The surface this binder covers is mostly helical: a greasy floor of aliphatic and aromatic side chains, edged by acidic residues and one well-placed lysine. Beside it lies a loop near the chain's end, offering an arginine, a tyrosine and a proline. The target is a terpene synthase from Chitinophaga, shown as a chain that may be only one domain. Such enzymes build terpenes from isoprenoid diphosphates.

The binder is a nanobody. Everything below, poses and verdicts alike, was computed from predicted structures, not measured at the bench.

Target sequence: MATDSLDITANIPLSDEVFSDEKVQRITQICRNTICFANDLFSLGKEMAHSHLGAEFNLVTILVRERDLSIESAIYEAVAIHDQSVENFIKISEQIYRFDEKTNRLLEKYVAAMGFLMKGNIDWSTKDIIRYPHI
Starting nanobody: QVQLVESGGGLVQPGGSLRLSCAASGFTIRSSDMYWVRQAPGKGPEWLSHMEAFLGDTKYTDSVKGRFTISRDNAKNTLYLQMNSLKPDDTAVYYCVAIRPLHIGSEYWGQGTQVTVSS

Computed backbone of the complex, before any changes:
Amino acid sequence: MATDSLDITANIPLSDEVFSDEKVQRITQICRNTICFANDLFSLGKEMAHSHLGAEFNLVTILVRERDLSIESAIYEAVAIHDQSVENFIKISEQIYRFDEKTNRLLEKYVAAMGFLMKGNIDWSTKDIIRYPHI
Amino acid sequence: QVQLVESGGGLVQPGGSLRLSCAASGFTIRSSDMYWVRQAPGKGPEWLSHMEAFLGDTKYTDSVKGRFTISRDNAKNTLYLQMNSLKPDDTAVYYCVAIRPLHIGSEYWGQGTQVTVSS
Repeated sequence: MATDSLDITANIPLSDEVFSDEKVQRITQICRNTICFANDLFSLGKEMAHSHLGAEFNLVTILVRERDLSIESAIYEAVAIHDQSVENFIKISEQIYRFDEKTNRLLEKYVAAMGFLMKGNIDWSTKDIIRYPHI
Repeated sequence: QVQLVESGGGLVQPGGSLRLSCAASGFTIRSSDMYWVRQAPGKGPEWLSHMEAFLGDTKYTDSVKGRFTISRDNAKNTLYLQMNSLKPDDTAVYYCVAIRPLHIGSEYWGQGTQVTVSS
């Protein structure tokens, strides 16, 4: 799963004006950050076991070190950071539909595509069948 | 605090119709994967219908396709299930289920509403 929003941009033809909008840029960056937070949460065990360098830059490891937290407390705080980022994405995404009807329909697809990236990243990492039952 | 409250169940004759509602609070259904799930006595849960987060694409299991319609009203934060051509086999407790796909560990169930289809 790509953590880079370049694939999203290439597939949905937003004009330069629309893509440069402050709130459109903000939700795009929030999507990138949210994916990074989730990756840190789900890769922690592997990074701790197999790579000292990767663990050094992991959000959870940083929280343990910088805030003197237990690993469990640091995981809780990292989940809170991730979920707050998600709340900001949702809130701001509701405020971008200020263009013509055609552009707003493209923006709905853009928001949904970012949602799909964040969702898919979690699904791959958790392997939680009950989370998305197939109909 | 996340809450899902189902309503609209009851006793109905075969061939009849009911409309179930699910009022959501503490989260936005627009950004959630929403489902209707039923459980008949002595059986496991059956996932009937899905309303996808954001664009709202819908899916149905074969047993209800063409008879049941899932819909949502984002302004009222409410999910609906229109049930037509009801059969005795549709007798079950019906649950509204929300999965917030972007949040970690976010699956929520309502308390359910009883639907009884009796000849």

Residues are numbered straight along each chain, not by an antibody scheme. In the starting model, CDR3 did the central work. Binder L102 lay against target V86, F89, G115, M118 and K119, while binder I104 met V79 and H82. Around them, binder R30 paired with target E94, binder D33 with K119, and binder R100 with E87. Each candidate below carried two substitutions and was compared with the parent, the best design up to that point.

## Candidate 1: D33P and P101Y

D33, in CDR1, formed a salt bridge with target K119. P101, in CDR3, rested on K119 and Y132, and its backbone hydrogen-bonded to R131 and Y132.

The predicted binding outlook was negative, and the parent stayed. The model settled on no reliable placement for either new residue. Proline cannot replace aspartate's negative charge opposite K119, which may have contributed.

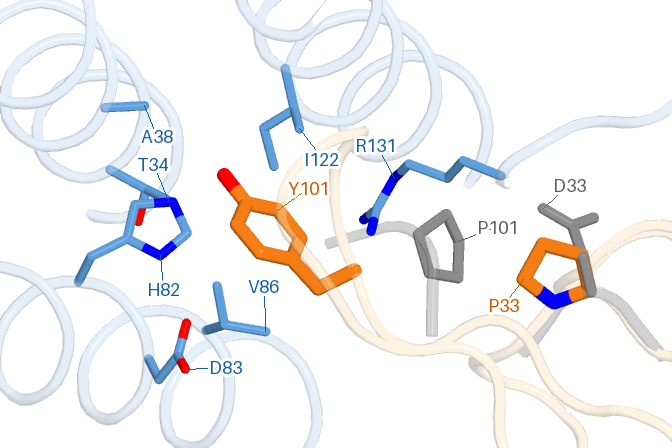
D33P and P101Y, with the old side chains in gray, the new ones in orange and target residues including D83, V86 and R131 in blue. Here and below, any dashes link polar atoms that lie close in one sampled model; the description keeps to bonds found in a majority of the models.

## Candidate 2: H50M and I104H

H50, in CDR2, touched target I135. I104, late in CDR3, packed against V79 and H82, with a backbone hydrogen bond to D83.

With H50M and I104H in place, the target was predicted to be engaged worse than by the parent, which was kept. No trustworthy pose emerged. Histidine is more polar than isoleucine, a likely drawback beside V79.

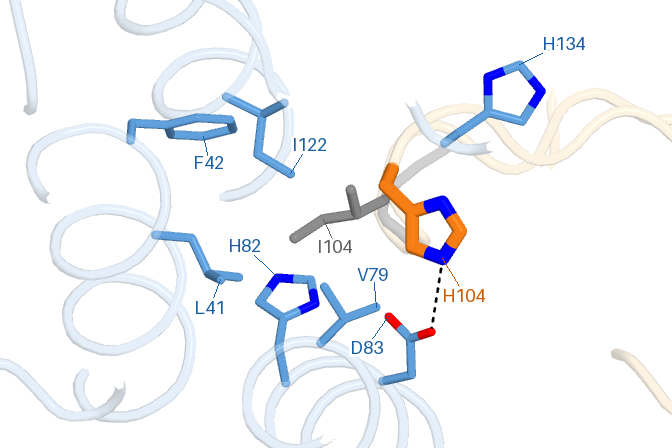
I104H beside target residues L41, F42, V79, H82 and D83.

## Candidate 3: F54L and I104Y

F54, in CDR2, packed on target V111 and A112. I104 was again the CDR3 residue against V79 and H82.

The binder with F54L and I104Y was modelled as a weaker hit than the parent, so neither change was carried forward. The new contacts could not be read with confidence. Tyrosine is much larger than isoleucine and adds a polar hydroxyl, so it may have suited the site at 104 poorly.

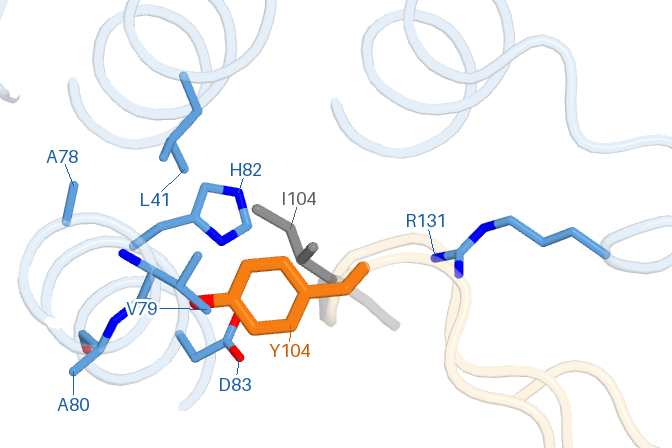
I104Y, laid onto the earlier pose, near target L41, V79, H82 and D83.

## Candidate 4: D33L and L102S

D33 still faced target K119 through its salt bridge. L102 sat mid-CDR3, spread over V86, F89, G115, M118 and K119.

The D33L and L102S variant showed poorer predicted binding, and the parent stood. Neither new side chain was placed dependably. The pair gave up a charge opposite a lysine and swapped a greasy side chain for a small polar one; either loss could matter.

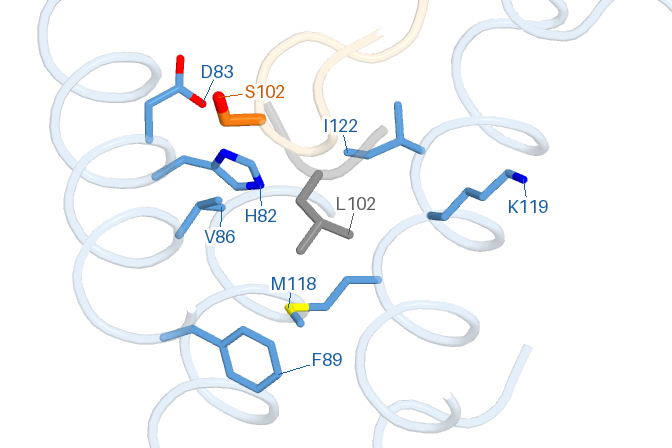
L102S, laid onto the earlier pose, with target V86, F89, M118 and K119.

## Candidate 5: Y35P and I99P

Y35, in CDR1, lay against target P133 and I135. I99, at the start of the CDR3 contacts, packed on R131 and Y132. Both face the target's loop.

For Y35P with I99P, predicted affinity fell, and the parent was retained. The model offered no firm pose. Proline restricts the backbone and has less side chain than either original, so both loops may have lost shape as well as contact.

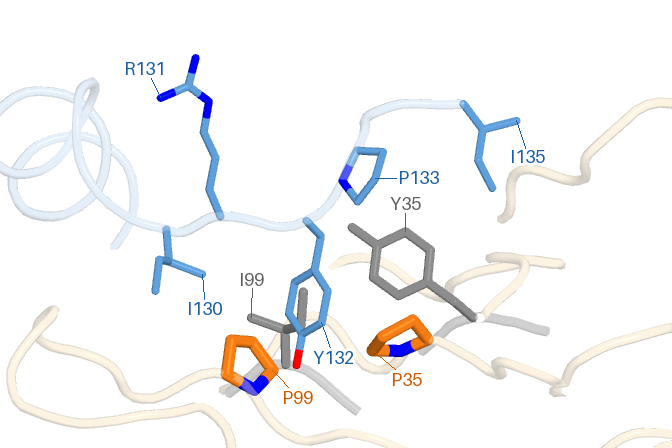
Y35P and I99P near target R131, Y132, P133 and I135.

## Candidate 6: S31N and L102E

S31, in CDR1, touched target I90. L102 held its central place among V86, F89, G115, M118 and K119.

The predicted outlook for S31N with L102E was negative, leaving the parent unchanged. The contacts remained unresolved. Glutamate brings a negative charge to a mostly nonpolar patch that also has acidic D83 and E87 nearby. K119 might have offered some compensation, but evidently not enough in the model.

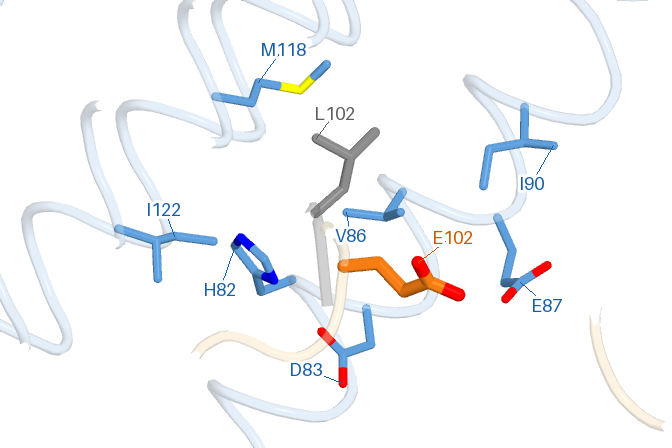
L102E, laid onto the earlier pose, among target D83, V86, E87 and M118.

## Candidate 7: F54L and L102V

F54 packed on target V111 and A112, and L102 on the central patch around V86 and M118. Both replacements were nonpolar.

With F54L and L102V in place, the target was predicted to be engaged worse than by the parent, which remained in use. Again the pose was too uncertain to interpret. Both new side chains are smaller than the old ones, so they may have covered less greasy surface.

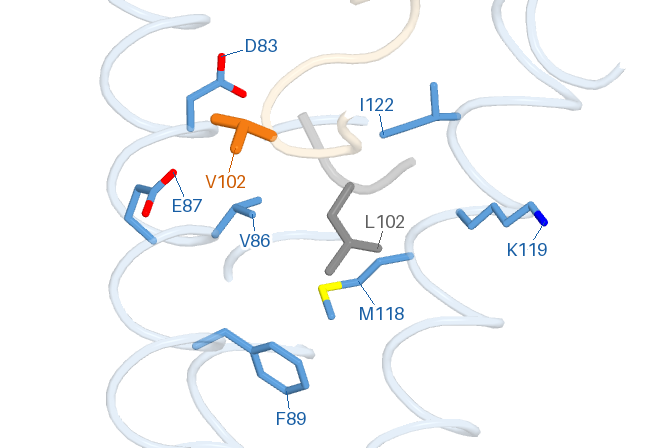
L102V, laid onto the earlier pose, with target V86, F89, M118 and K119.

## Candidate 8: T28R and P101V

T28, at the edge of CDR1, only just reached target E94. P101 packed on K119 and Y132 and made backbone hydrogen bonds to R131 and Y132.

The binder with T28R and P101V was predicted to be a far stronger hit than the parent, and it became the new parent. R28 formed a salt bridge with E94 and also lay against I90. V101 kept K119 but lost Y132 and both backbone bonds. The new pairing of opposite charges is a plausible source of the gain, though the two changes were not tested apart.

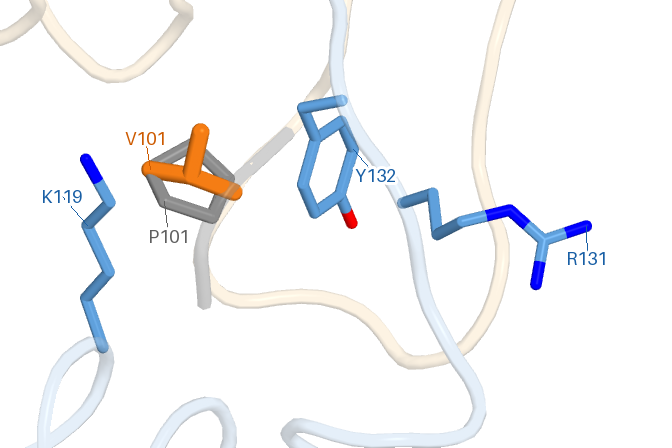
P101V beside target K119, R131 and Y132.

## Candidate 9: E52V and H103L

E52, in CDR2, had little more than a glancing approach to target K119. H103, in CDR3, packed on D83 and V86 and hydrogen-bonded to E87.

The E52V and H103L variant showed better predicted binding, and both substitutions were carried forward. The binder shifted. V52 now packed on F116, while L103 reached F42, V79, H82 and I122, with a backbone hydrogen bond to D83. R30 turned to E108. L102 lost F89 and G115, but the added nonpolar contact at 52 and 103 probably outweighed that.

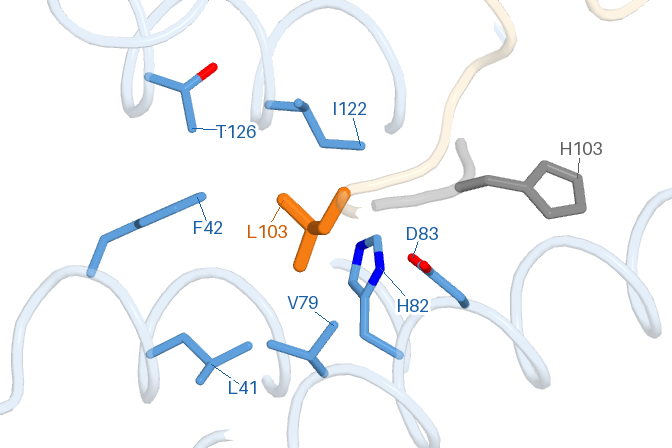
H103L, with the old binder laid onto the new pose, near target F42, V79, H82 and I122.

## Candidate 10: Y35M and I104L

In this parent, Y35 had no lasting contact with the target. I104 packed on V79, its backbone bonded to D83.

For Y35M with I104L, predicted affinity dropped sharply, and the parent stayed. No dependable pose was found. Leucine and isoleucine are equally greasy but branch differently, so shape at 104 may be the issue; the contacts cannot confirm it.

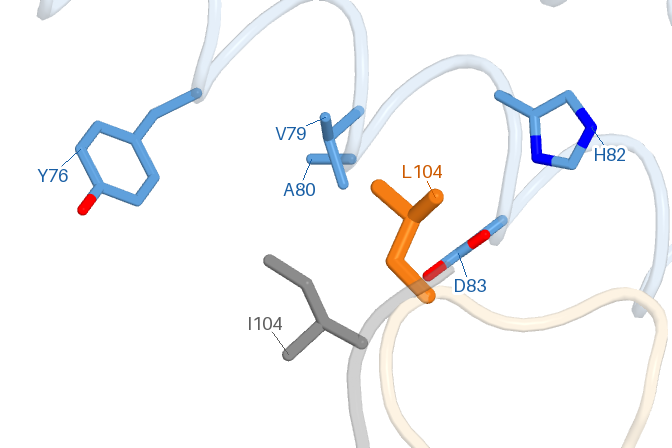
I104L, laid onto the earlier pose, with target V79, H82 and D83.

## Candidate 11: V52D and A53P

V52 packed on target F116, and its CDR2 neighbor A53 on K119.

The predicted outlook was strongly negative, and neither change was kept. Here the pose was readable: the binder moved, and D52 and P53 both lost steady contact with the target. R30 also let go of E108 and returned to S93 and Y97. A charged aspartate is a poor match for the aromatic F116, a likely part of the trouble.

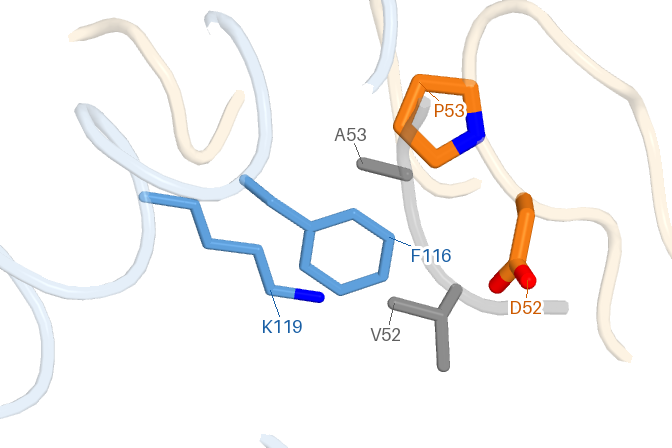
V52D and A53P beside target F116 and K119.

## Candidate 12: R100Y and L102I

R100, in CDR3, held a salt bridge with target E87. L102, after the earlier shift, packed on D83 and V86.

With R100Y and L102I in place, the target was predicted to be engaged far worse than by the parent, which was retained. The new positions were unreliable. Tyrosine cannot supply the positive charge that met E87, which may explain some of the fall; the share due to L102I is unknown.

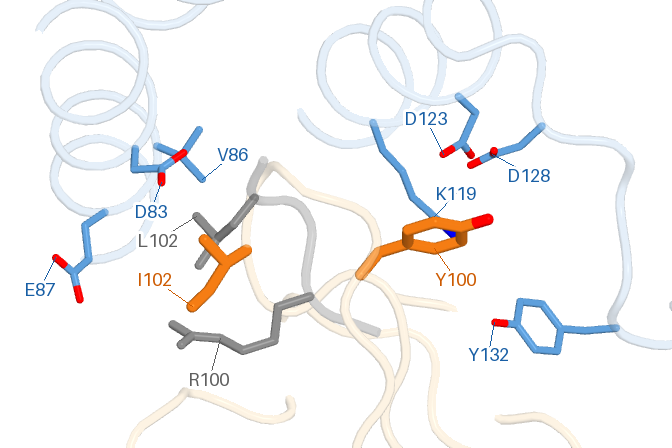
R100Y and L102I with target D83, V86, E87 and K119.

## Candidate 13: K59I and L103H

K59, late in CDR2, made no steady contact. L103 packed on target F42, V79, H82 and I122, and this substitution restored the starting histidine.

The binder with K59I and L103H was modelled as a far weaker hit than the parent, so L103 stayed. I59 still touched nothing. H103 went back to D83, V86 and E87, the binder shifted, and R28 lost its packing on E94. Giving up the greasy contacts at 103 is the likelier cause, though K59I cannot be excluded.

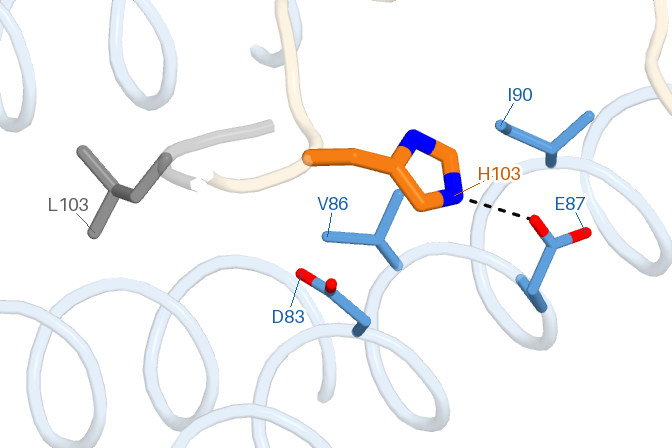
L103H, with the old binder laid onto the new pose, near target D83, V86 and E87.

## Candidate 14: S31T and I99L

S31 touched target I90. I99 had no steady contact in this parent, though it had met R131 and Y132 in the starting model.

The S31T and I99L variant showed much poorer predicted binding, and the parent was kept. Both substitutions are chemically mild, and without a dependable pose the contacts do not explain so large a drop.

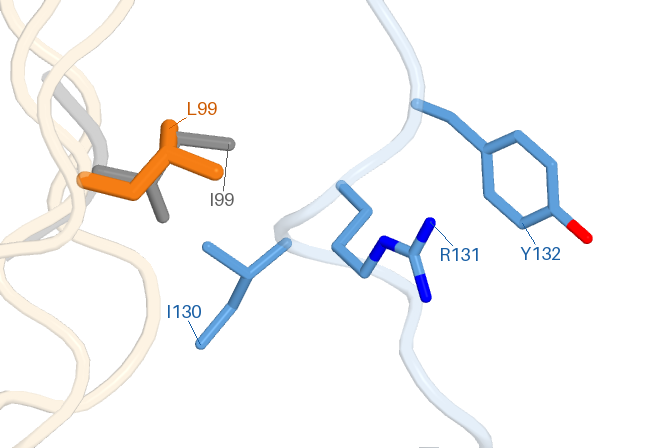
I99L near target I130, R131 and Y132.

## Candidate 15: R30Q and I104L

R30, in CDR1, formed a salt bridge with target E108, hydrogen-bonded to its backbone and packed on V111. I104 packed on V79, with its backbone bonded to D83.

For R30Q with I104L, predicted affinity declined, and the parent held. Q30 had no steady contact. L104 kept the backbone bond to D83 but lost V79. Either the missing charge pairing or the missing packing could be responsible.

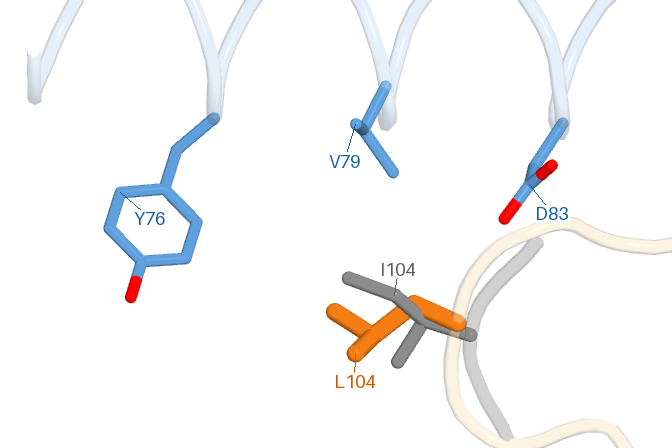
I104L beside target Y76, V79 and D83.

## Candidate 16: R30H and S32A

R30 still held target E108 and V111. S32, nearby in CDR1, made no steady contact.

The predicted outlook for R30H with S32A was positive, and the pair was carried forward. Yet H30 came only loosely near I90 and E94, and A32 touched nothing. The contacts do not explain the gain, but they suggest that R30's link to E108 was dispensable.

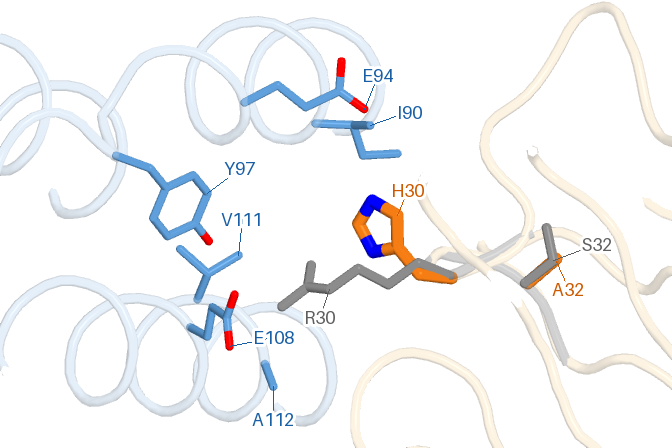
R30H and S32A near target I90, E94, E108 and V111.

## The best design

The last candidate was the overall best, predicted to be far better than the start. It combined T28R, R30H, S32A, E52V, P101V and H103L.

Final nanobody: QVQLVESGGGLVQPGGSLRLSCAASGFRIHSADMYWVRQAPGKGPEWLSHMVAFLGDTKYTDSVKGRFTISRDNAKNTLYLQMNSLKPDDTAVYYCVAIRVLLIGSEYWGQGTQVTVSS

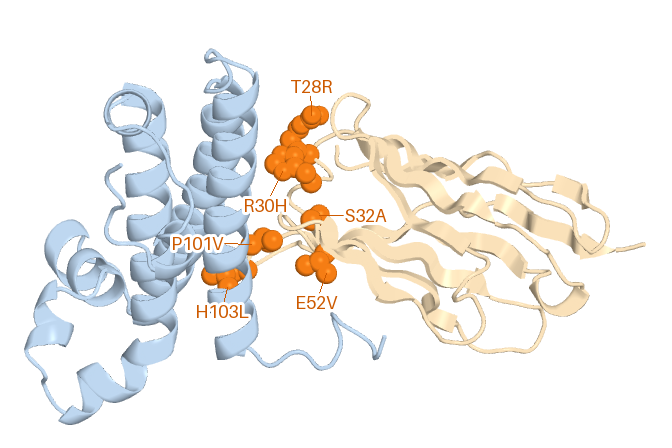
The whole final complex, target in pale blue and binder in pale orange, with the side chains that differ from the start as orange spheres.

## What this target wants from a binder

The predictions favor a greasy CDR3 center with charges around it. Leucine suits 102, where serine, glutamate, valine and isoleucine all came in worse. Isoleucine suits 104, where histidine, tyrosine and leucine did. At 103, leucine toward target F42, V79, H82 and I122 looked better than histidine in both directions of the swap. At 52, valine against F116 is favored over glutamate or aspartate.

At the rim, the charges should be opposite: arginine at 28 for target E94, arginine at 100 for E87, and aspartate at 33 for K119. Position 30 need not be arginine. Position 101 accepted valine, while tyrosine appeared only in a losing pair.

Avoid polar or charged side chains at the greasy center, and avoid proline at 33, 35, 53 or 99. Be wary even of mild changes at 31, 54 and 99, since none tried there helped. Every substitution was tested with a partner, so these remain leanings about single positions, not proof.